A nanobody against a Terriglobia inorganic diphosphatase

The starting design is a nanobody (VHH) of 125 residues that sits on an inorganic diphosphatase from Terriglobia, mainly through its CDR2 and CDR3 loops. All structures and binding effects described here are computed, and none has been measured.

Target sequence: MADLTTLPNQLDPSNSTCRAIIETPKGSRNKFDYDPDSNLFILAGLLPEGMMFPFDFGFIPSTHGEDGDPLDIMVLMDAPAHVGCLIDVRIIGIIEADQTQDGKTERNSRILGAAIHSYEHENLMTVSDVSKTLLSQVEEFFVSYNKQRGKRFRITDTGGPKKALRYLKKGIRAYQDAKK

Starting nanobody: AVQLQASGGGFVQPGGSLRLSCAASGFVDIIVGGGWFRQAPGKEREFVSAIRWLAGIALYADSVKGRFTISRDNSKNTVYLQMNSLRAEDTATYYCAALIDFWKSLKVEKTYDYWGQGTQVTVSS

Co-folded model of the target and the binder:
Amino acid sequence: MADLTTLPNQLDPSNSTCRAIIETPKGSRNKFDYDPDSNLFILAGLLPEGMMFPFDFGFIPSTHGEDGDPLDIMVLMDAPAHVGCLIDVRIIGIIEADQTQDGKTERNSRILGAAIHSYEHENLMTVSDVSKTLLSQVEEFFVSYNKQRGKRFRITDTGGPKKALRYLKKGIRAYQDAKK
Amino acid sequence: AVQLQASGGGFVQPGGSLRLSCAASGFVDIIVGGGWFRQAPGKEREFVSAIRWLAGIALYADSVKGRFTISRDNSKNTVYLQMNSLRAEDTATYYCAALIDFWKSLKVEKTYDYWGQGTQVTVSS
């Protein structure tokens, strides 16, 4: 049986849609990761007391990031998904941020999507359609997480679906190249 | 901050065994993974093994699978690397490292936030 990371992502560039597999549901205080070797979702970490994930988090199958793991995606949903759910998503943007510790800065990019079947989010097409309050909650989440680890976190840029698609296509090509 | 103390290195004949230890202290509650990397003279540091701190699931480089076993003692905040069937090519300085960011891969050297001093392993006839 093939592992979940090898499922088709079904990217449709004309509609900016693809599929994602949810690892960690919105509202969770636990971070769950898919482990392909055991074919299990495992407990990877705990949030500090009083924190919870503000979005569903998962990965886009058949992609490789720089570390060889699939690309991450944050998904806006009306209600949290269950761990391991396959969700059809519209890619609405990309969030870029810097993490700084001891004078060393590392950049991170995370794709933002909205569940296609969503009453609250059905009209989101780009990151500029997302309320400033919601984006602030995302930033505050990562700021609080990183502060407890002695790191500074700052969102430095947001991009629309076009930029997110370029990033995603790079990950798809990296995956295809690794299969050779 | 997290402090790591690596120990257990030494001289051993081919086919022998060593057990490395990496004791963590300080802010250990933020650790999400423990890893071992090694660097032979004139070579780049390479991944050897890692263990998820909470789930206890281990990862291994292909070159050490079946010979090395990584484990964790929860009561001592210590990670062990049992190295069996040692070969000359295992000669290196072994470094333990702690990952504190659960967004990052356990297999990638640059993602690890804290590093021990290293312990020398020499395999020679």

Residues are numbered sequentially along each chain, without an antibody numbering scheme. In CDR3, F102 and W103 lie against a largely nonpolar target surface around F53 and Y145, flanked by the binder's charged D101 and K104. In CDR2, R52 pairs with target D33, while L54, A55 and I57 cover the target stretch from I42 to L46. Each variant is built on the template, meaning the best design so far, and compared with it.

D101W, when placed in the template, shifts predicted binding sharply for the worse. The CDR3 aspartate hydrogen-bonds to target Q99, whereas the tryptophan variant cannot be placed reliably on the target. Losing a polar partner and adding a bulky ring may both contribute, and D101 stays.

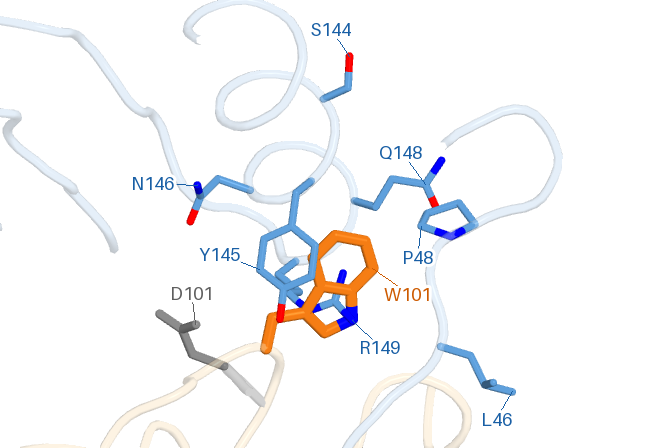
D101W is laid onto the template's pose, with the old side chain in gray, the new one in orange and target residues, including Y145, N146 and R149, in blue. Dashes in these pictures mark polar contacts in a single prediction; the text goes by what most predictions agree on, which may be fewer bonds.

The L54M substitution is about neutral for predicted affinity. Methionine rests on target L43, G45 and L46 just as the CDR2 leucine does, although binder F102 loses touch with target F53. One nonpolar chain apparently stands in for the other, and the template keeps leucine.

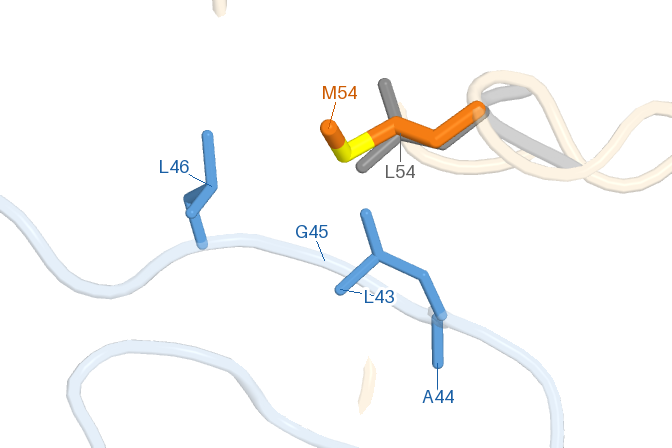
L54M is shown beside target L43, A44, G45 and L46.

The W103L variant is predicted to bind about as well as the template. Leucine keeps this CDR3 position against target K31, F53, F142 and Y145 and adds a backbone hydrogen bond to Y145, but falls short of F57, R110 and F141. Nearby, binder D101 switches its hydrogen bond from target Q99 to Y145. The rearrangement may offset the smaller nonpolar surface, and the substitution is not carried forward.

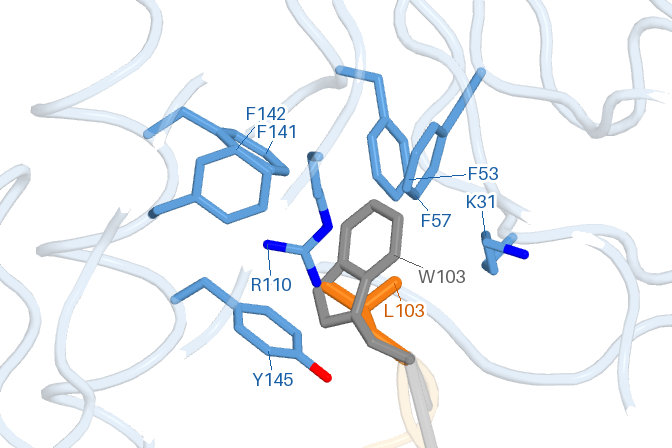
W103L is shown among target K31, F53, F57, R110, F141, F142 and Y145.

Checked in silico, K104T looks like a wash. The CDR3 lysine forms a salt bridge with target E106 and a hydrogen bond with N108, while threonine finds no lasting partner. Such polar links may return little more than the cost of taking them out of water. The template is unchanged.

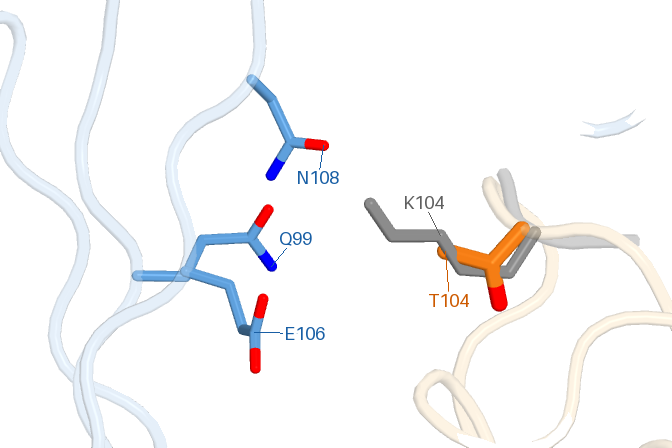
K104T is shown near target Q99, E106 and N108.

Following I57H, the modelled complex shows greatly improved binding. Isoleucine at this CDR2 position only leans on target I42. Histidine preserves that contact and also lies against target D35, forming a hydrogen bond with it, while binder R52 and F102 both gain contact with target A44. A ring with polar nitrogens plausibly suits a spot where a nonpolar side chain adjoins a carboxylate. I57H enters the template.

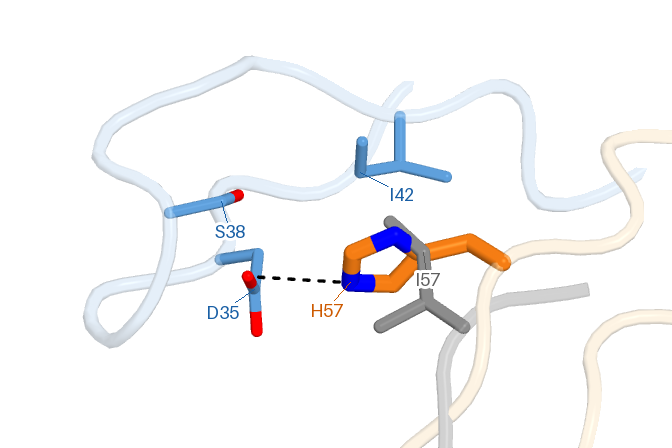
I57H is shown with target D35, S38 and I42.

S105N, when placed in the new template, leaves predicted binding where it was. The CDR3 serine only grazes target D67 and D69, whereas asparagine hydrogen-bonds to D69 and to the backbone of D67. Binder K107 gains a salt bridge with target D37, and binder K104 loses its bond to target N108. The added bonds may simply replace bonds to water, and serine is retained.

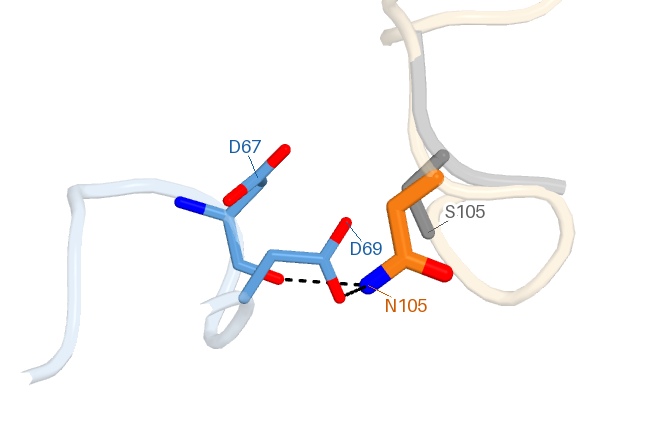
S105N is shown next to target D67 and D69.

The I30E substitution reduces predicted affinity. Both side chains at this CDR1 position merely brush target Q148 and R149, so the glutamate forms no salt bridge with the arginine. Elsewhere, binder I100 loses contact with target K151, and binder K104 its bond to target N108. These small changes do not clearly explain the decline, and isoleucine stays.

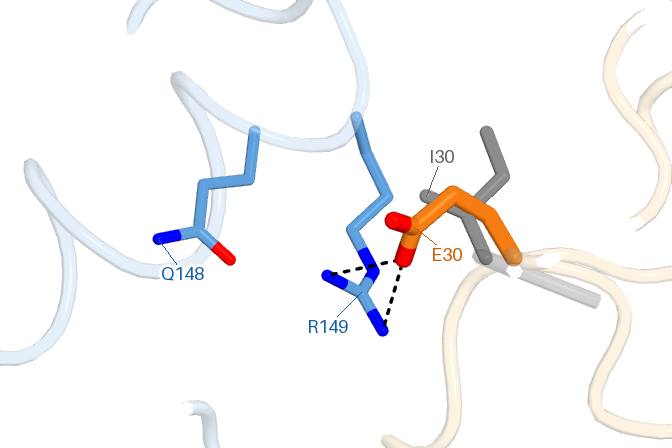
I30E is shown near target Q148 and R149.

The A55L variant is predicted to bind far worse. Alanine in CDR2 sits against target L43, but the larger leucine only skims I42 and L43. Binder F102 and K104 lose contacts with target A44 and N108, respectively, although binder K110 gains a salt bridge with target E66. The branched shape of leucine may fit poorly here, and it is not kept.

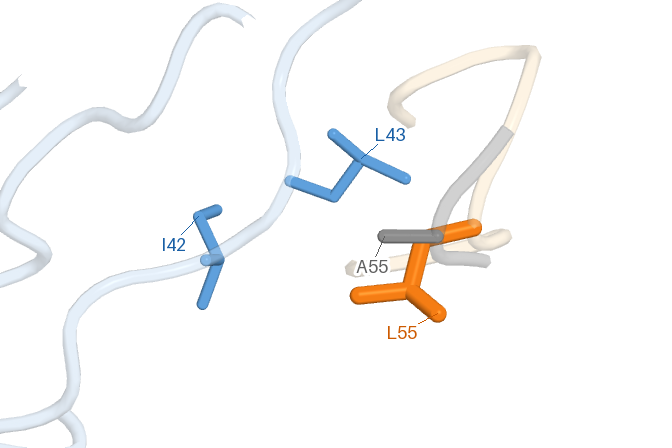
A55L is shown beside target I42 and L43.

Checked in silico, W103D looks like a severe downgrade. Aspartate forms salt bridges with target K31 and R110 and still touches F57, but gives up the tryptophan's contacts with F53, F141, F142 and Y145 and comes close to the like charge of target D72. The neighboring binder residues F102 and K104 also lose polar links. Ion pairs apparently cannot repay the cost of putting a carboxylate in this aromatic pocket, and the template stands.

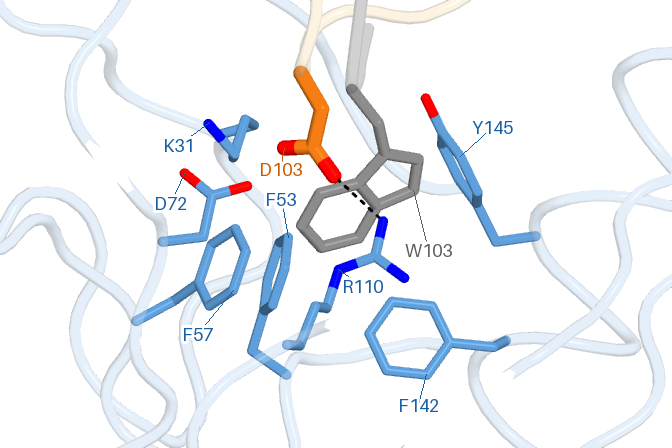
W103D is shown among target K31, F53, F57, D72, R110, F142 and Y145.

Following D101S, the modelled complex shows badly impaired binding. In the current template, the aspartate hydrogen-bonds to target Q99 and forms a salt bridge with K151. Serine does neither and hardly reaches target Y145 and K151. Since a small residue fails as tryptophan does, loss of the carboxylate is a likelier common cause than bulk, and D101 is retained.

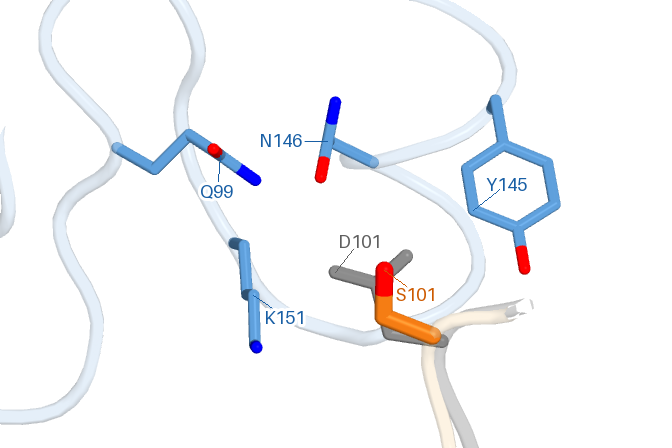
D101S is shown with target Q99, Y145, N146 and K151.

D101T, when placed in the template, shifts predicted binding strongly for the worse. The variant has no dependable pose, so its contacts cannot be read. Threonine is near aspartate in size but has no charge to offer target K151, which supports the inference that the carboxylate matters. The aspartate again stays.

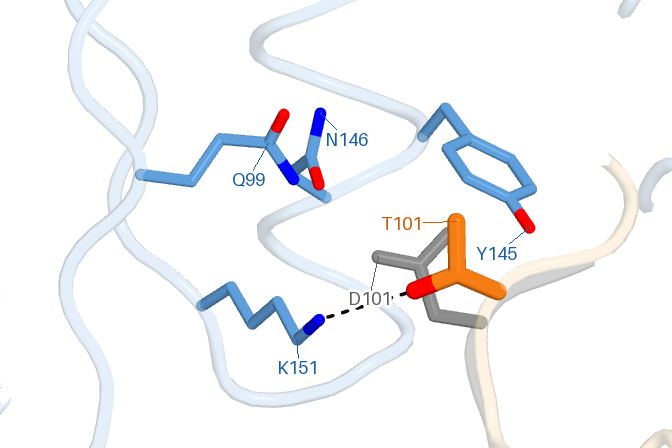
D101T is shown near target Q99, Y145, N146 and K151.

The K104F substitution is roughly neutral for computed affinity. The lysine's polar links to target Q99, E106 and N108 give way to a phenyl ring resting on the same residues. Taken with the threonine variant, this suggests that the position needs no positive charge. The template keeps lysine.

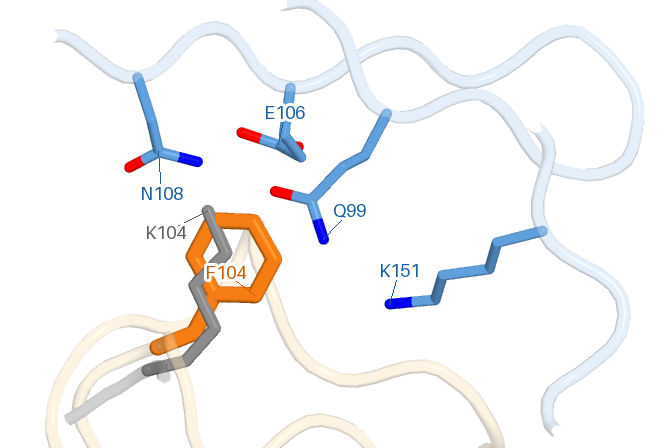
K104F is shown with target Q99, E106, N108 and K151.

The W103F variant is predicted to bind the target better. Phenylalanine keeps the tryptophan's contacts with target K31, F53, F57, F141, F142 and Y145 and gives up R110, while binder I100 loses contact with target K151. The contacts alone do not account for the gain, but a phenyl ring may fit the pocket more easily than an indole while reaching walls that leucine misses. W103F joins I57H in the template.

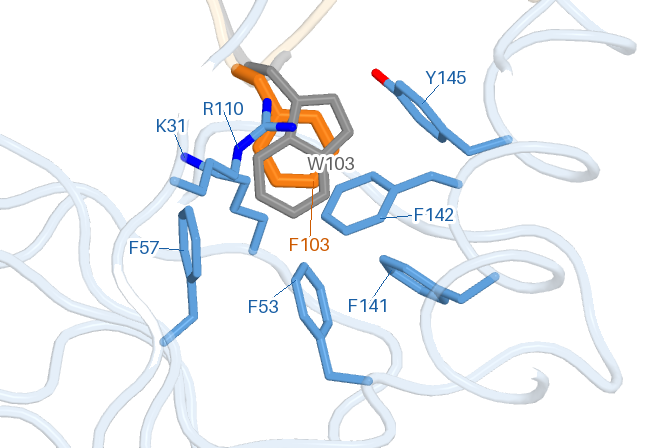
W103F is shown among target K31, F53, F57, R110, F141, F142 and Y145.

Checked in silico, F102V looks like an even trade. Valine no longer reaches target L47 and F53, yet it stays against K31, A44, G45 and Y145 and preserves the backbone hydrogen bonds to K31 and Y145. This CDR3 position may contribute more through its main chain and close packing than through its ring. Phenylalanine is retained.

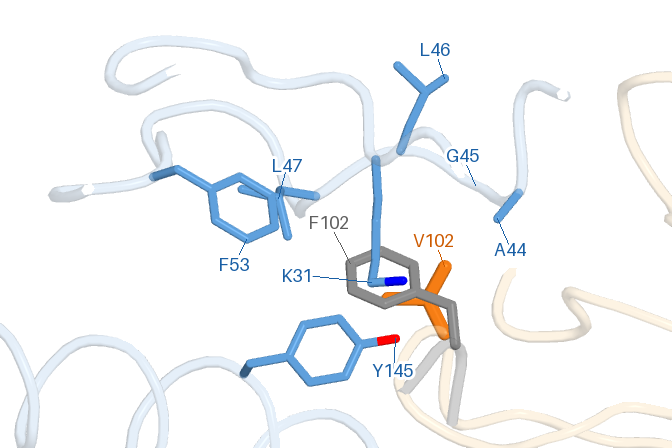
F102V is shown with target K31, A44, G45, L47, F53 and Y145.

Following L54I, the modelled complex shows essentially unchanged binding. Leucine in this template touches target L43 and G45; isoleucine adds L46, and binder I100 regains target K151. As with methionine, the surface seems indifferent to the exact shape of a medium-sized nonpolar chain, and leucine stays.

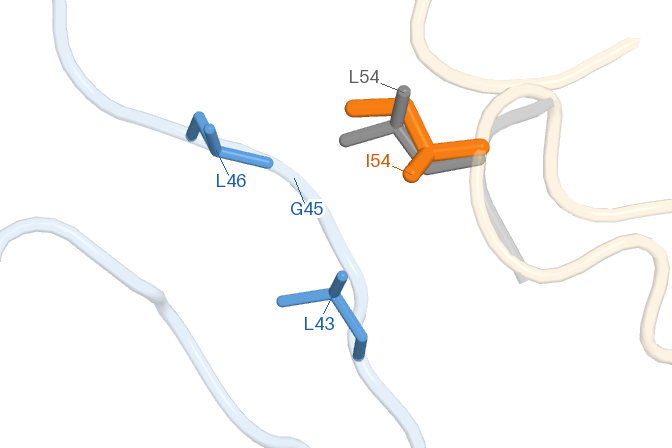
L54I is shown beside target L43, G45 and L46.

R52Y, when placed in the template, shifts predicted binding favorably. Both side chains at this CDR2 position lie on target D33, I42 and A44, but tyrosine replaces the salt bridge to D33 with a hydrogen bond. Binder K107 gains a salt bridge with target D37, while binder H57 and S105 lose packing against target D35 and D67, respectively. Tyrosine may suit this mixed surface because its ring covers the nonpolar part and its hydroxyl satisfies the carboxylate without burying another charge. R52Y is carried forward.

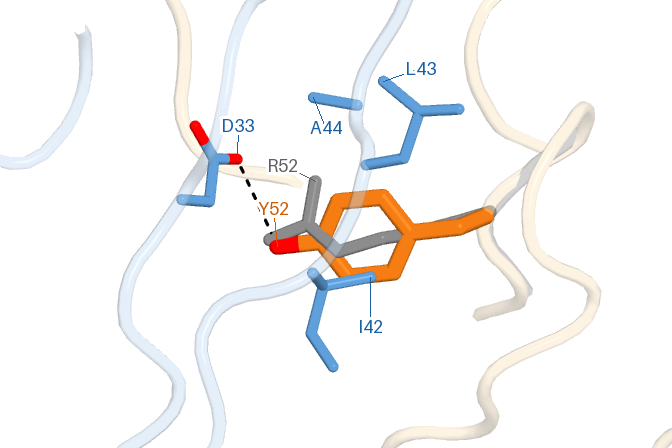
R52Y is shown with target D33, I42, L43 and A44.

The A55M substitution is about neutral for predicted affinity. Methionine extends the alanine's contact with target L43 to I42, while binder F102 trades target A44 and F53 for L46. Size alone is therefore unlikely to explain the leucine result. An unbranched chain may adapt where leucine cannot, although the two variants are built on different templates. Alanine remains.

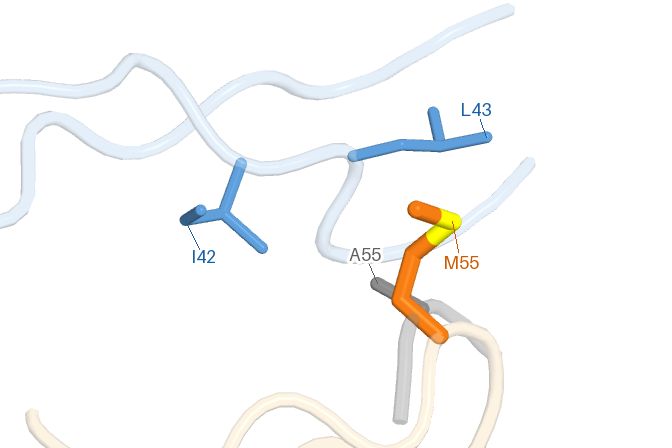
A55M is shown beside target I42 and L43.

The I100W variant is expected to bind about as well as the template. Tryptophan at this CDR3 position keeps the backbone hydrogen bond and packing with target R149 but loses K151. Binder I30, V32 and H57 pick up contacts, while binder A55 leaves target L43 and binder D101 loses its bond to target Q99. Gains and losses appear to cancel, and isoleucine stays.

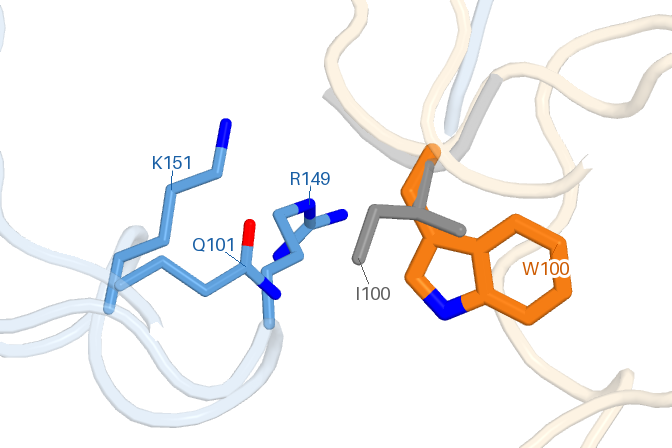
I100W is shown near target Q101, R149 and K151.

The best design overall is R52Y/I57H/W103F. It is predicted to bind far better than the starting nanobody, and its interface is modelled with confidence.

Final nanobody: AVQLQASGGGFVQPGGSLRLSCAASGFVDIIVGGGWFRQAPGKEREFVSAIYWLAGHALYADSVKGRFTISRDNSKNTVYLQMNSLRAEDTATYYCAALIDFFKSLKVEKTYDYWGQGTQVTVSS

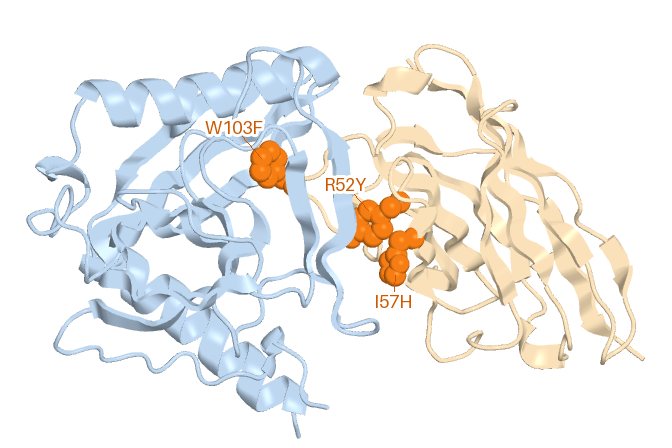
The whole final complex is shown with the target in pale blue, the binder in pale orange and the side chains of R52Y/I57H/W103F as orange spheres.

Against this target, the predictions favor a CDR3 that combines a charged anchor with a nonpolar one. Binder position 101 calls for aspartate, facing target Q99 and K151. Position 103 calls for a hydrophobic side chain, with phenylalanine the best of those tried, in the pocket lined by target F53, F57, F141, F142 and Y145. In CDR2, the predictions favor rings that can both pack and hydrogen-bond: tyrosine at 52 and histidine at 57 share target I42 while engaging D33 and D35, respectively.

Binder positions 54, 100 and 102 tolerate the nonpolar alternatives tried, and neither removing polar links at 104 nor adding them at 105 moves predicted binding appreciably. The changes that the predictions disfavor are loss of the carboxylate at 101, an acidic side chain at 103 or 30, and leucine at 55, where alanine is enough.